# Designing a minibinder against a sortase family protein

The target is a sortase family protein from the unclassified Parcubacteria group, possibly a single domain of it.

Target sequence: MAASALAPIVSELPTKIEIPDISLAAVIVNPTTTDIPSLDEKLLKGVVRYPTSAKLGEDGNVVLFGHSSYLPVVKNQAYKTFNGIQKLAMGDVVTVYSSATAYTYRVRSVVEEKADDNTAIPLSVAGKVLTLVTCNSFGQKTDRFVVVADFVESHSVST

Starting minibinder: MISEEKREELRNMFREIMGKAEHVRDVFLEVMKNGSEKITRHLINLLDHLIDMLETFIKVLEKL

Predicted starting complex, target first:
């Protein structure tokens, strides 16, 4: 049986994330520098893939940052892009899209990290992993939610 | 009488606002060292956000 030979190895930039269980949908931007003011500016446009983290289809960790806010109202909805990821549970579905392909992940863990206990998010890991992080600024340690999910499958999307 | 749940909501909002104010201070200090157009624009955006957060929090407090 040669089913696995049908799937070429791909490396694609993510463009969109959807998590229906919490009604989350957002565009993803892919900055190429780690300059903190530039990264923070990109957070105002949607979800940020950390430069040098894995792309879709690669082994490693696709690391995505988004704002969340406890305030009931915000002028820019990008400040609430990742609102609700703390409500995810093991096995919940997260879908990340490239222009042509949907990548399905299932949640492994959800943790709250206090500002004093923030740990580095590993960029290189065994397997195909997705990590979602709430973030106020790349230059500050704040309380944050960290969701880790494992790759399940991918498939082409029709245009 | 403010419930403990509402008190925790207010604490979270206030902590978020104070975190933004600290971020503003840190970027202001960088502007004083560097003064680039890019970093100054970043400071302005952070101040605009802090103002919005403060205005929102005032409205939350007015409804207590």
């Amino acid at each position: 049986m040669a089913a696995s030979a049908l799937a070429p190895i791909v490396s694609e930039l993510p463009t969109k994330i959807e998590i229906p269980d919490i009604s989350l949908a957002a565009v993803i931007v892919n900055p190429t520098t780690t300059d903190i003011p530039s990264l923070d500016e990109k957070l105002l446009k949607g979800v940020v893939r950390y430069p040098t983290s894995a792309k879709l289809g690669e082994d490693g960790n696709v690391v995505l940052f988004g704002h969340s806010s406890y305030l009931p109202v915000v002028k820019n909805q990008a400040y609430k892009t990742f609102n609700g990821i703390q409500k995810l549970a093991m096995g919940d579905v997260v879908t990340v899209y490239s222009s042509a392909t949907a990548y399905t992940y299932r949640v492994r863990s959800v943790v709250e990290e206090k500002a004093d206990d923030n740990t580095a998010i590993p960029l290189s890991v065994a397997g195909k992993v997705l990590t979602l992080v709430t973030c106020n600024s790349f230059g500050q340690k704040t309380d944050r939610f960290v969701v880790v999910a494992d790759f399940v499958e991918s498939h082409s999307v029709s245009t | 009488m403010i419930s403990e749940e509402k008190r925790e909501e207010l604490r979270n909002m206030f902590r978020e606002i104070m975190g933004k104010a600290e971020h503003v201070r840190d970027v202001f200090l960088e502007v004083m060292k560097n003064g680039s157009e890019k970093i100054t624009r970043h400071l302005i955006n952070l101040l605009d956000h802090l103002i919005d957060m403060l205005e929102t929090f005032i409205k939350v407090l007015e409804k207590l």

All structures and binding effects described here come from computation, and none has been measured in a laboratory.

1. What happens when the binder's Met13 goes to Leu and His23 to Lys? Predicted binding is weaker than for the starting design, which remains the incumbent, the best design so far. Met13, in the first helix, lies against the target's loop residues Tyr70, Leu71 and Pro72, whereas the shorter Leu misses Pro72. Lys23 preserves the histidine's hydrogen bond to the target's Ser137 but loses touch with Gln140. Either loss could matter.

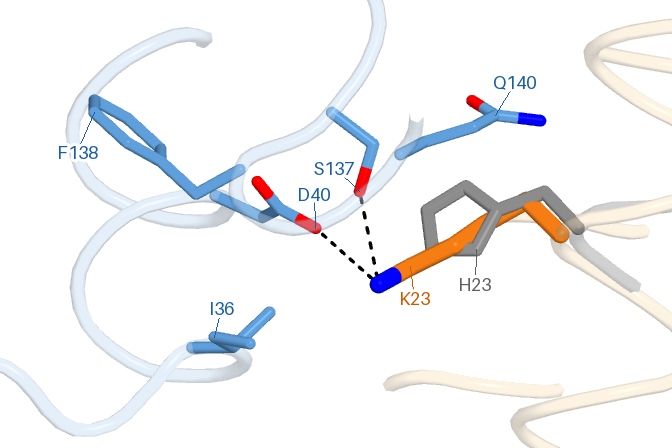
His23 to Lys near the target's Ser137 and Gln140, with the old side chain in gray, the new one in orange and target residues in blue. Each close-up shows one of several predicted models, with close polar atoms joined by dashes; the description keeps to bonds found in a majority of the models.

2. How does the binder fare with Arg15 to Lys and Ile17 to Arg? This mutant is predicted to bind much more weakly, and it cannot be placed reliably on the target. Arg15 only grazes the target's Asp143, and Ile17 its Leu71, so the old contacts explain little. A charge at position 17 may disturb hydrophobic packing within the binder.

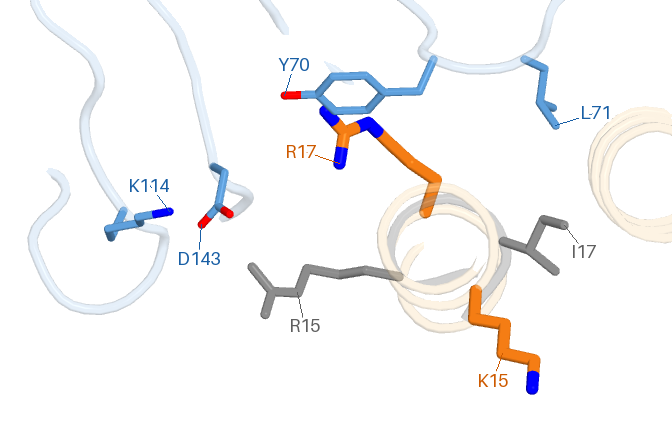
Arg15 to Lys and Ile17 to Arg, laid onto the incumbent's pose beside the target's Leu71 and Asp143.

3. In the binder's second helix, what do His49 to Glu and Asp52 to Leu do? They are predicted to destabilize the complex greatly. Glu49 still touches the target's Tyr79, and now Lys75, but lacks the histidine's hydrogen bond to Tyr79. Leu52 contacts the target's Val74 and Lys75, yet removes a negative charge beside that lysine. The binder's Asp48 gains a salt bridge to Lys75, apparently too little to compensate, while its His23 and Lys38 lose hydrogen bonds to the target's Ser137 and Ser38.

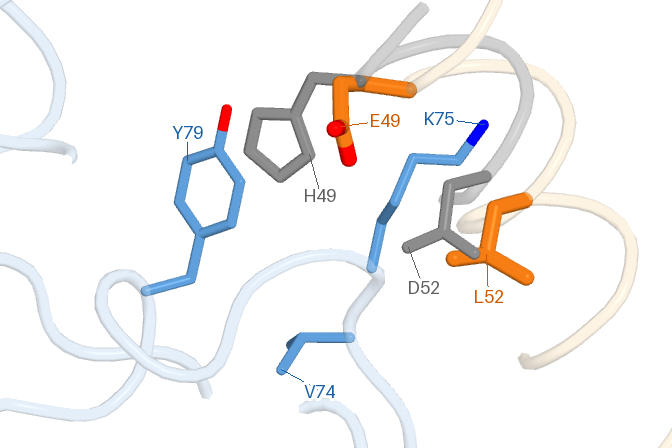
His49 to Glu and Asp52 to Leu beside the target's Val74, Lys75 and Tyr79.

4. What follows from Met13 to Ile, Glu16 to Ile, Ile17 to Met and Lys20 to Glu? Predicted binding is far weaker, with no dependable pose. In the incumbent, Glu16 hydrogen-bonds to the target's Ser69 and the backbone of Tyr70, which Ile cannot do with its side chain. Lys20, which bonds to the target's Asn136, has its charge reversed. These polar losses are plausible causes, though the swaps at 13 and 17 may contribute.

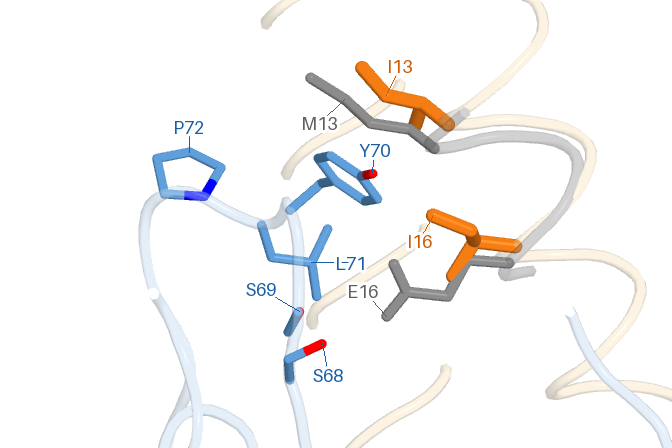
Glu16 to Ile and Met13 to Ile along the target's loop from Ser68 to Pro72.

5. How do Asn12 to Tyr, Arg15 to Asn, Asp52 to Glu and Val60 to Leu compare with the incumbent? The mutant is predicted to bind more weakly. Tyr12 and Leu60 retain contact with the target's Tyr70 and Pro72, respectively, and Glu52 adds a hydrogen bond to the backbone of its Lys75. However, Asn15 loses the faint contact with the target's Asp143, and the binder's Thr56 leaves the target's Leu71. The larger side chains may shift the fit slightly.

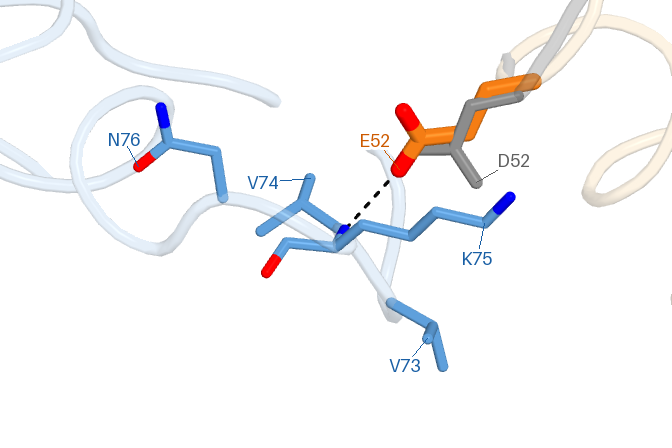
Asp52 to Glu beside the target's Val73, Val74, Lys75 and Asn76.

6. What is the effect of Asn12 to Leu with Asn45 to Met? The pair is predicted to stabilize the complex, and this mutant becomes the incumbent. Leu12 offers a nonpolar surface to the target's Tyr70, which Asn already touched. Asn45 had no lasting partner, but Met reaches Asp40 and Leu44 on a target helix. The binder's His42 and Thr56 gain hydrogen bonds to the target's Asp40 and Val73 backbone, although His49 loses its bond to Tyr79. Added hydrophobic burial probably helps, with the credit unresolved between the swaps.

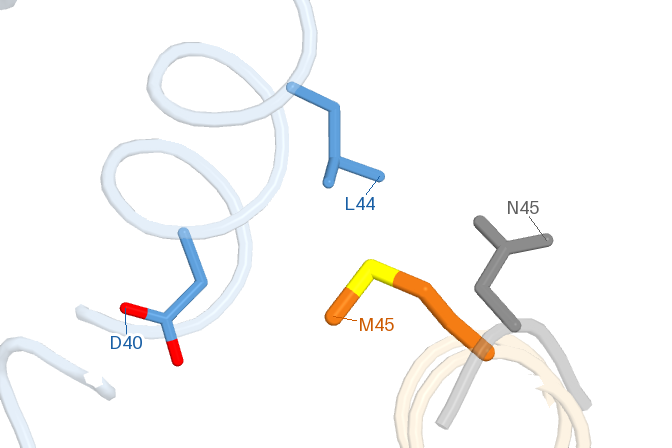
Asn45 to Met beside the target's Asp40 and Leu44.

7. What comes of Glu16 to Ala, Ile17 to Leu, Thr56 to Ser and Val60 to Thr? Predicted binding becomes much weaker. Ala16 forfeits the hydrogen bonds to the target's Ser69 and Tyr70, and Leu17 has no regular contact. Ser56 bonds to the target's Pro72 backbone instead of Val73 and covers less of the loop, while the more polar Thr60 only brushes Pro72. Both helices seem to loosen their hold on this loop.

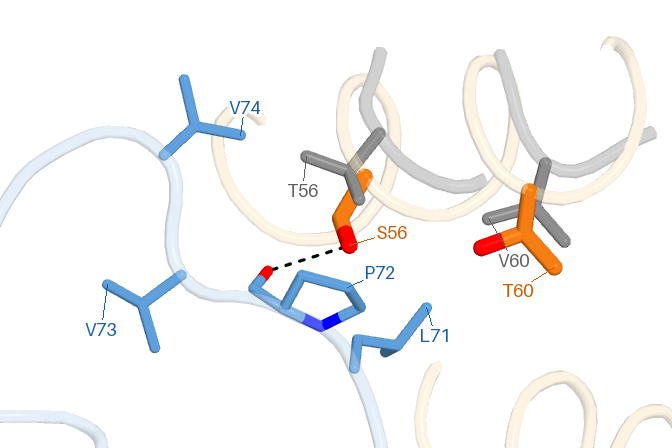
Thr56 to Ser and Val60 to Thr beside the target's Leu71, Pro72 and Val73.

8. And Glu16 to Leu together with Ile17 to Arg? The swaps are predicted to destabilize the complex severely, leaving the binder's position uncertain. Leu cannot replace the glutamate's hydrogen bonds to the target's Ser69 and Tyr70. Arg17, replacing a residue at the edge of the target's Leu71, also appeared in mutant 2, so either swap could be responsible.

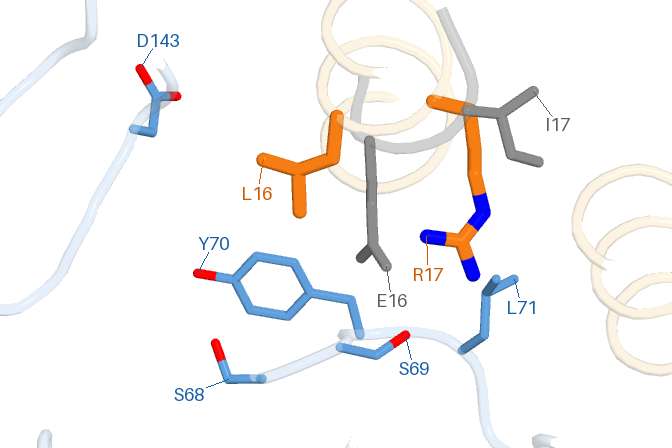
Glu16 to Leu and Ile17 to Arg, laid onto the incumbent's pose near the target's Ser69, Tyr70 and Leu71.

9. What do His23 to Tyr, Asp26 to Glu, Asp48 to Glu and His49 to Arg produce? This mutant is predicted to bind more tightly and takes over as the incumbent. His23 was touching only the target's Gln140, whereas the broader Tyr ring spans Ser137, Gly139 and Gln140. Arg49 stays against the target's Tyr79 and reaches far enough to hydrogen-bond to Ser69. The binder's Lys20 gains bonds to the target's Gln140 and Asn136 backbone. Neither new glutamate has a steady partner, and the salt bridge from position 48 to the target's Lys75 disappears, as does Thr56's bond to Val73. Tyr23 and Arg49 are the likeliest contributors, though neither is tested alone.

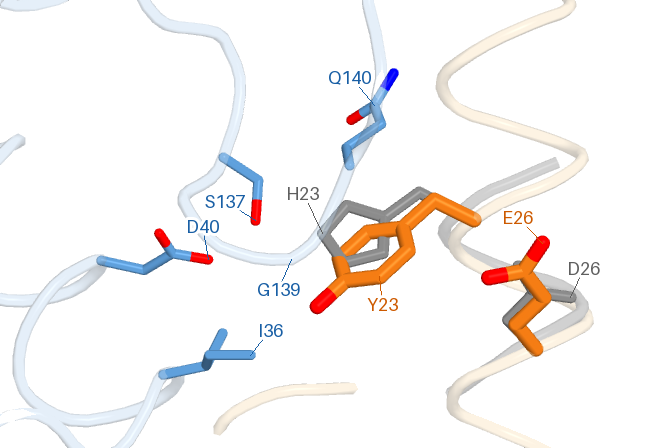
His23 to Tyr and Asp26 to Glu, with the target's Ser137, Gly139 and Gln140.

10. Where do Leu12 to Val, Ile17 to Leu, Asp52 to Asn and Thr56 to Tyr lead? Predicted binding is far weaker, and no trustworthy arrangement emerges. Thr56 sits against the target's Leu71 and Pro72, where a bulky Tyr may not fit. Val12 also has less reach toward the target's Tyr70, and Asn52 removes the charge beside its Lys75.

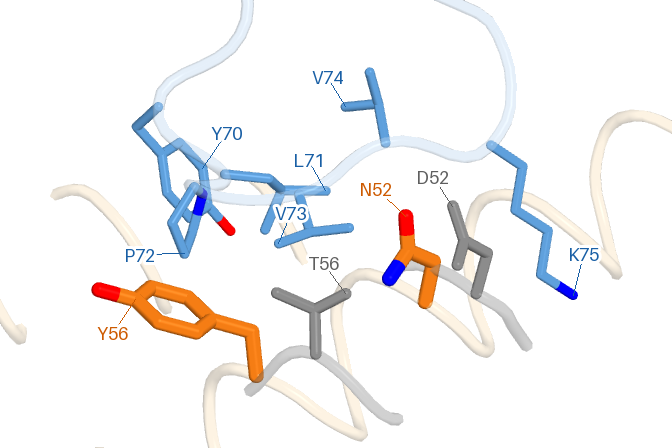
Thr56 to Tyr and Asp52 to Asn along the target's loop from Tyr70 to Lys75.

11. What about Arg49 to Leu and Asp52 to Gln? The mutant is predicted to bind much more weakly. Leu49 still meets the target's Tyr79 but cannot bond to Ser69, and Gln52 loses contact with its Lys75. A salt bridge between the binder's Arg15 and the target's Asp143 also breaks. New contacts from the binder's Ile17 and Phe57 to the target's Leu71 apparently do not replace these polar links.

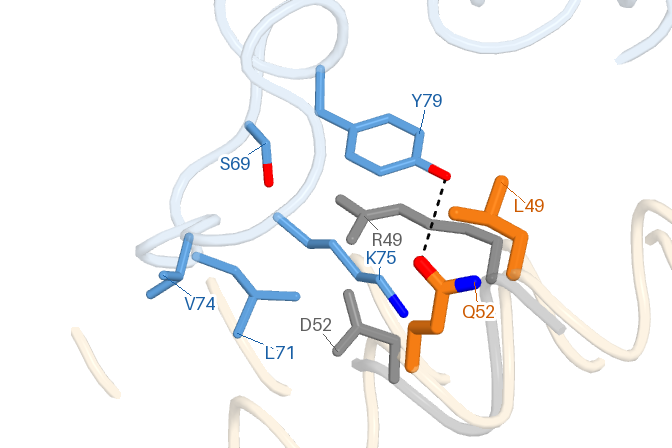
Arg49 to Leu and Asp52 to Gln near the target's Ser69, Lys75 and Tyr79.

12. How does the complex respond to Glu16 to Ser, Tyr23 to Leu, Arg49 to Tyr and Met53 to Lys? It is predicted to be greatly destabilized, with no well-defined binding mode. The swaps replace both binder residues that bond to the target's Ser69, remove the ring over Ser137 and Gln140, and put a charge where Met53 met the target's hydrophobic Leu71. Any of these could do harm.

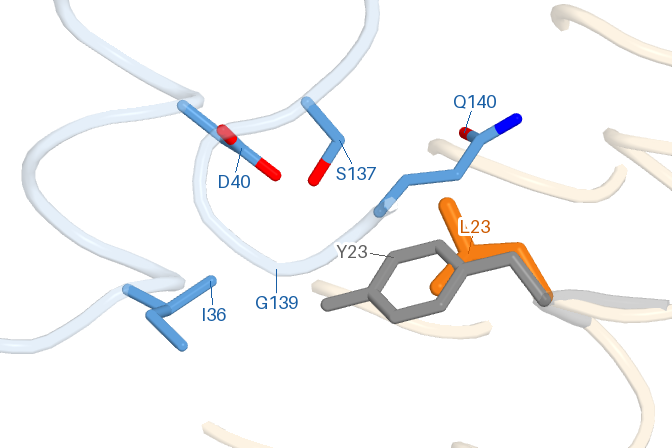
Tyr23 to Leu, laid onto the incumbent's pose beside the target's Ser137, Gly139 and Gln140.

13. What results from Gly19 to Tyr with Asp52 to Asn? Predicted binding is weaker. Tyr19 keeps the backbone hydrogen bond to the target's Gln140, touches Thr142 and bonds to Asp143. Yet the binder's Lys20 loses its bond to Gln140, its Arg15 comes near the target's like-charged Lys114, and neutral Asn52 merely skims the target's Val73 to Lys75. These costs seem to outweigh the ring's new contacts.

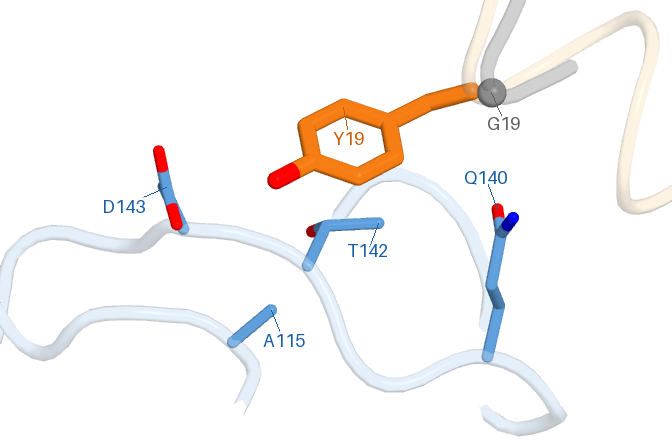
Gly19 to Tyr among the target's Gln140, Thr142 and Asp143.

14. What do Gly19 to Ala and Glu55 to Trp change? Predicted binding is essentially unchanged, and the incumbent stays. Ala19 preserves the backbone bond to the target's Gln140, though the binder's Lys20 again loses its bond there. Trp55 gives up a salt bridge to the target's Lys75 and finds no new partner. That bridge may be dispensable, or helix-favoring Ala may offset its loss.

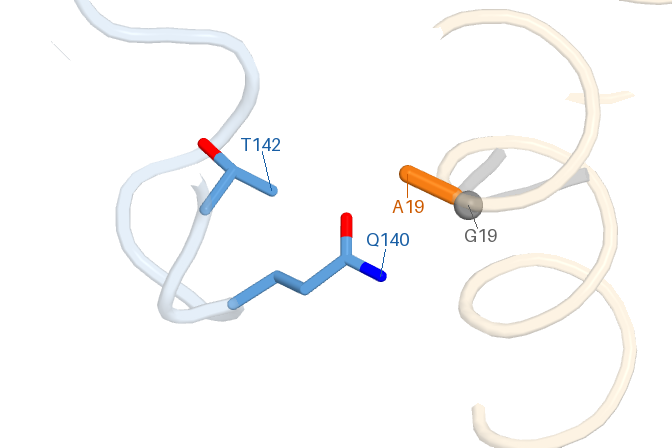
Gly19 to Ala next to the target's Gln140 and Thr142.

15. How do Arg15 to Tyr, Gly19 to Tyr, Tyr23 to His and Lys38 to Gln perform? The mutant is predicted to bind more weakly. Tyr15 and Gln38 give up salt bridges to the target's Asp143 and Asp35, respectively. Tyr19 touches the target's Thr142, and His23 bonds to Ser137 but leaves Gly139. The binder's Lys20 loses its bonds to the target's Asn136 and Gln140. The lost charge pairs and hydrogen bonds probably dominate.

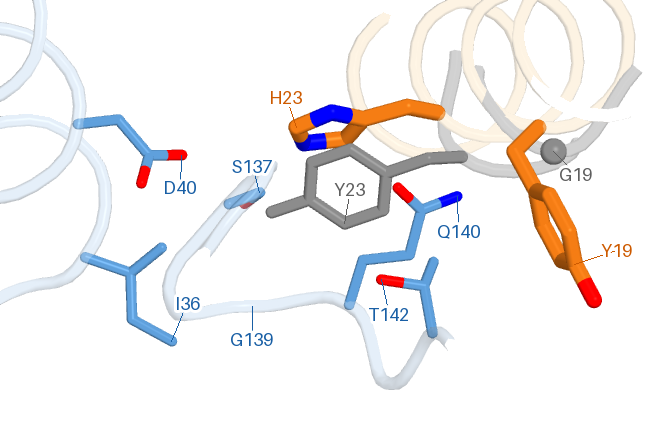
Tyr23 to His and Gly19 to Tyr near the target's Ser137, Gln140 and Thr142.

16. What is the outcome of Lys38 to His and Arg49 to Val? They are predicted to destabilize the complex substantially. His38 stays against the target's Pro37, but trades the Asp35 salt bridge for a hydrogen bond and loses Ser38. Val49 touches the target's Tyr79 without bonding to Ser69. As in mutant 11, nonpolar contact alone seems insufficient at position 49.

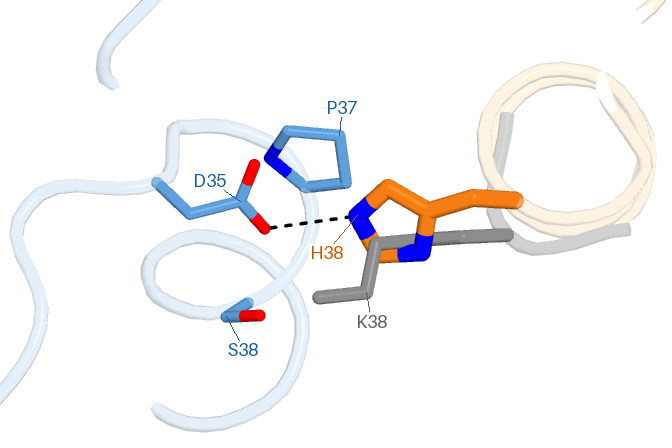
Lys38 to His beside the target's Asp35, Pro37 and Ser38.

17. What happens with Glu16 to Asp, Lys20 to Met, Tyr23 to Val and Val60 to Phe? Predicted binding is much weaker. Asp16 retains the hydrogen bonds to the target's Ser69 and Tyr70, but Met20 loses those to Asn136 and Gln140. Val23 misses the target's Gly139, and Phe60 hardly meets Pro72. The binder's Met13 also leaves Pro72, and Gly19 loses its bond to Gln140. The shorter acid may pull the first helix out of place, or the other swaps may explain the loss.

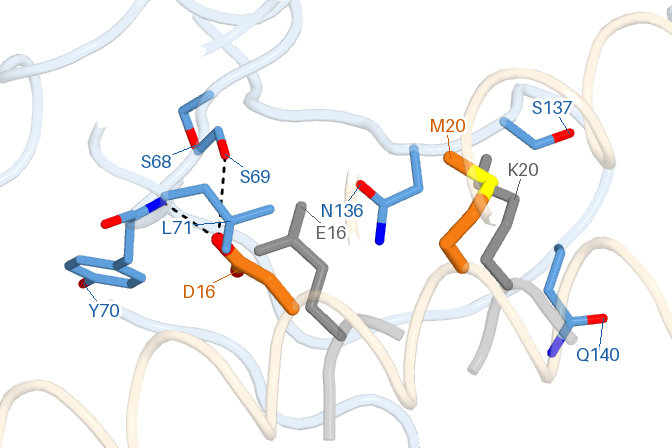
Glu16 to Asp and Lys20 to Met near the target's Ser69, Tyr70, Asn136 and Gln140.

Mutant 9 is the best design overall and is predicted to bind far more tightly than the start, with a confidently modelled interface. It carries Leu12 and Met45 from mutant 6, plus Tyr23, Glu26, Glu48 and Arg49.

Final sequence: MISEEKREELRLMFREIMGKAEYVREVFLEVMKNGSEKITRHLIMLLERLIDMLETFIKVLEKL

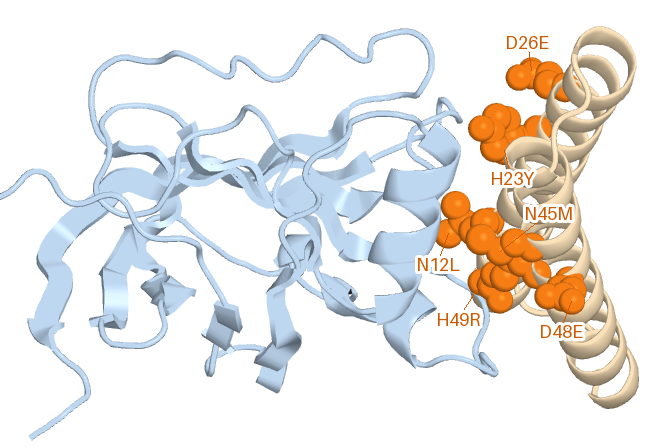
The final complex, with the target in pale blue, the binder in pale orange and side chains that differ from the start as orange spheres.

What does this target want from a binder? Since every mutant combines swaps, the preferences at single positions are inferences. The predictions favor covering the target's Tyr70, Leu71 and Pro72 with the binder's nonpolar Leu12, Met13, Met53 and Val60 and a compact Thr56, while Met45 covers the target's Leu44. They favor long polar side chains at the target's Ser69: Glu16, which also bonds to the Tyr70 backbone, and Arg49, which also rests on Tyr79.

Along the target's loop from Asn136 to Gln140, the predictions favor a small binder residue at 19, a hydrogen-bonding Lys20 and an aromatic Tyr23. They also favor complementary charges, with the binder's Arg15, Lys38 and Asp52 facing the target's Asp143, Asp35 and Lys75, respectively, and His42 bonding to the target's Asp40.

The changes to avoid in the binder, judging by the mutants predicted to bind more weakly, are replacing Glu16, Ile17 or Asp52, putting a nonpolar residue at 49 or a charge at 53, and adding bulk at 19, 56 or 60.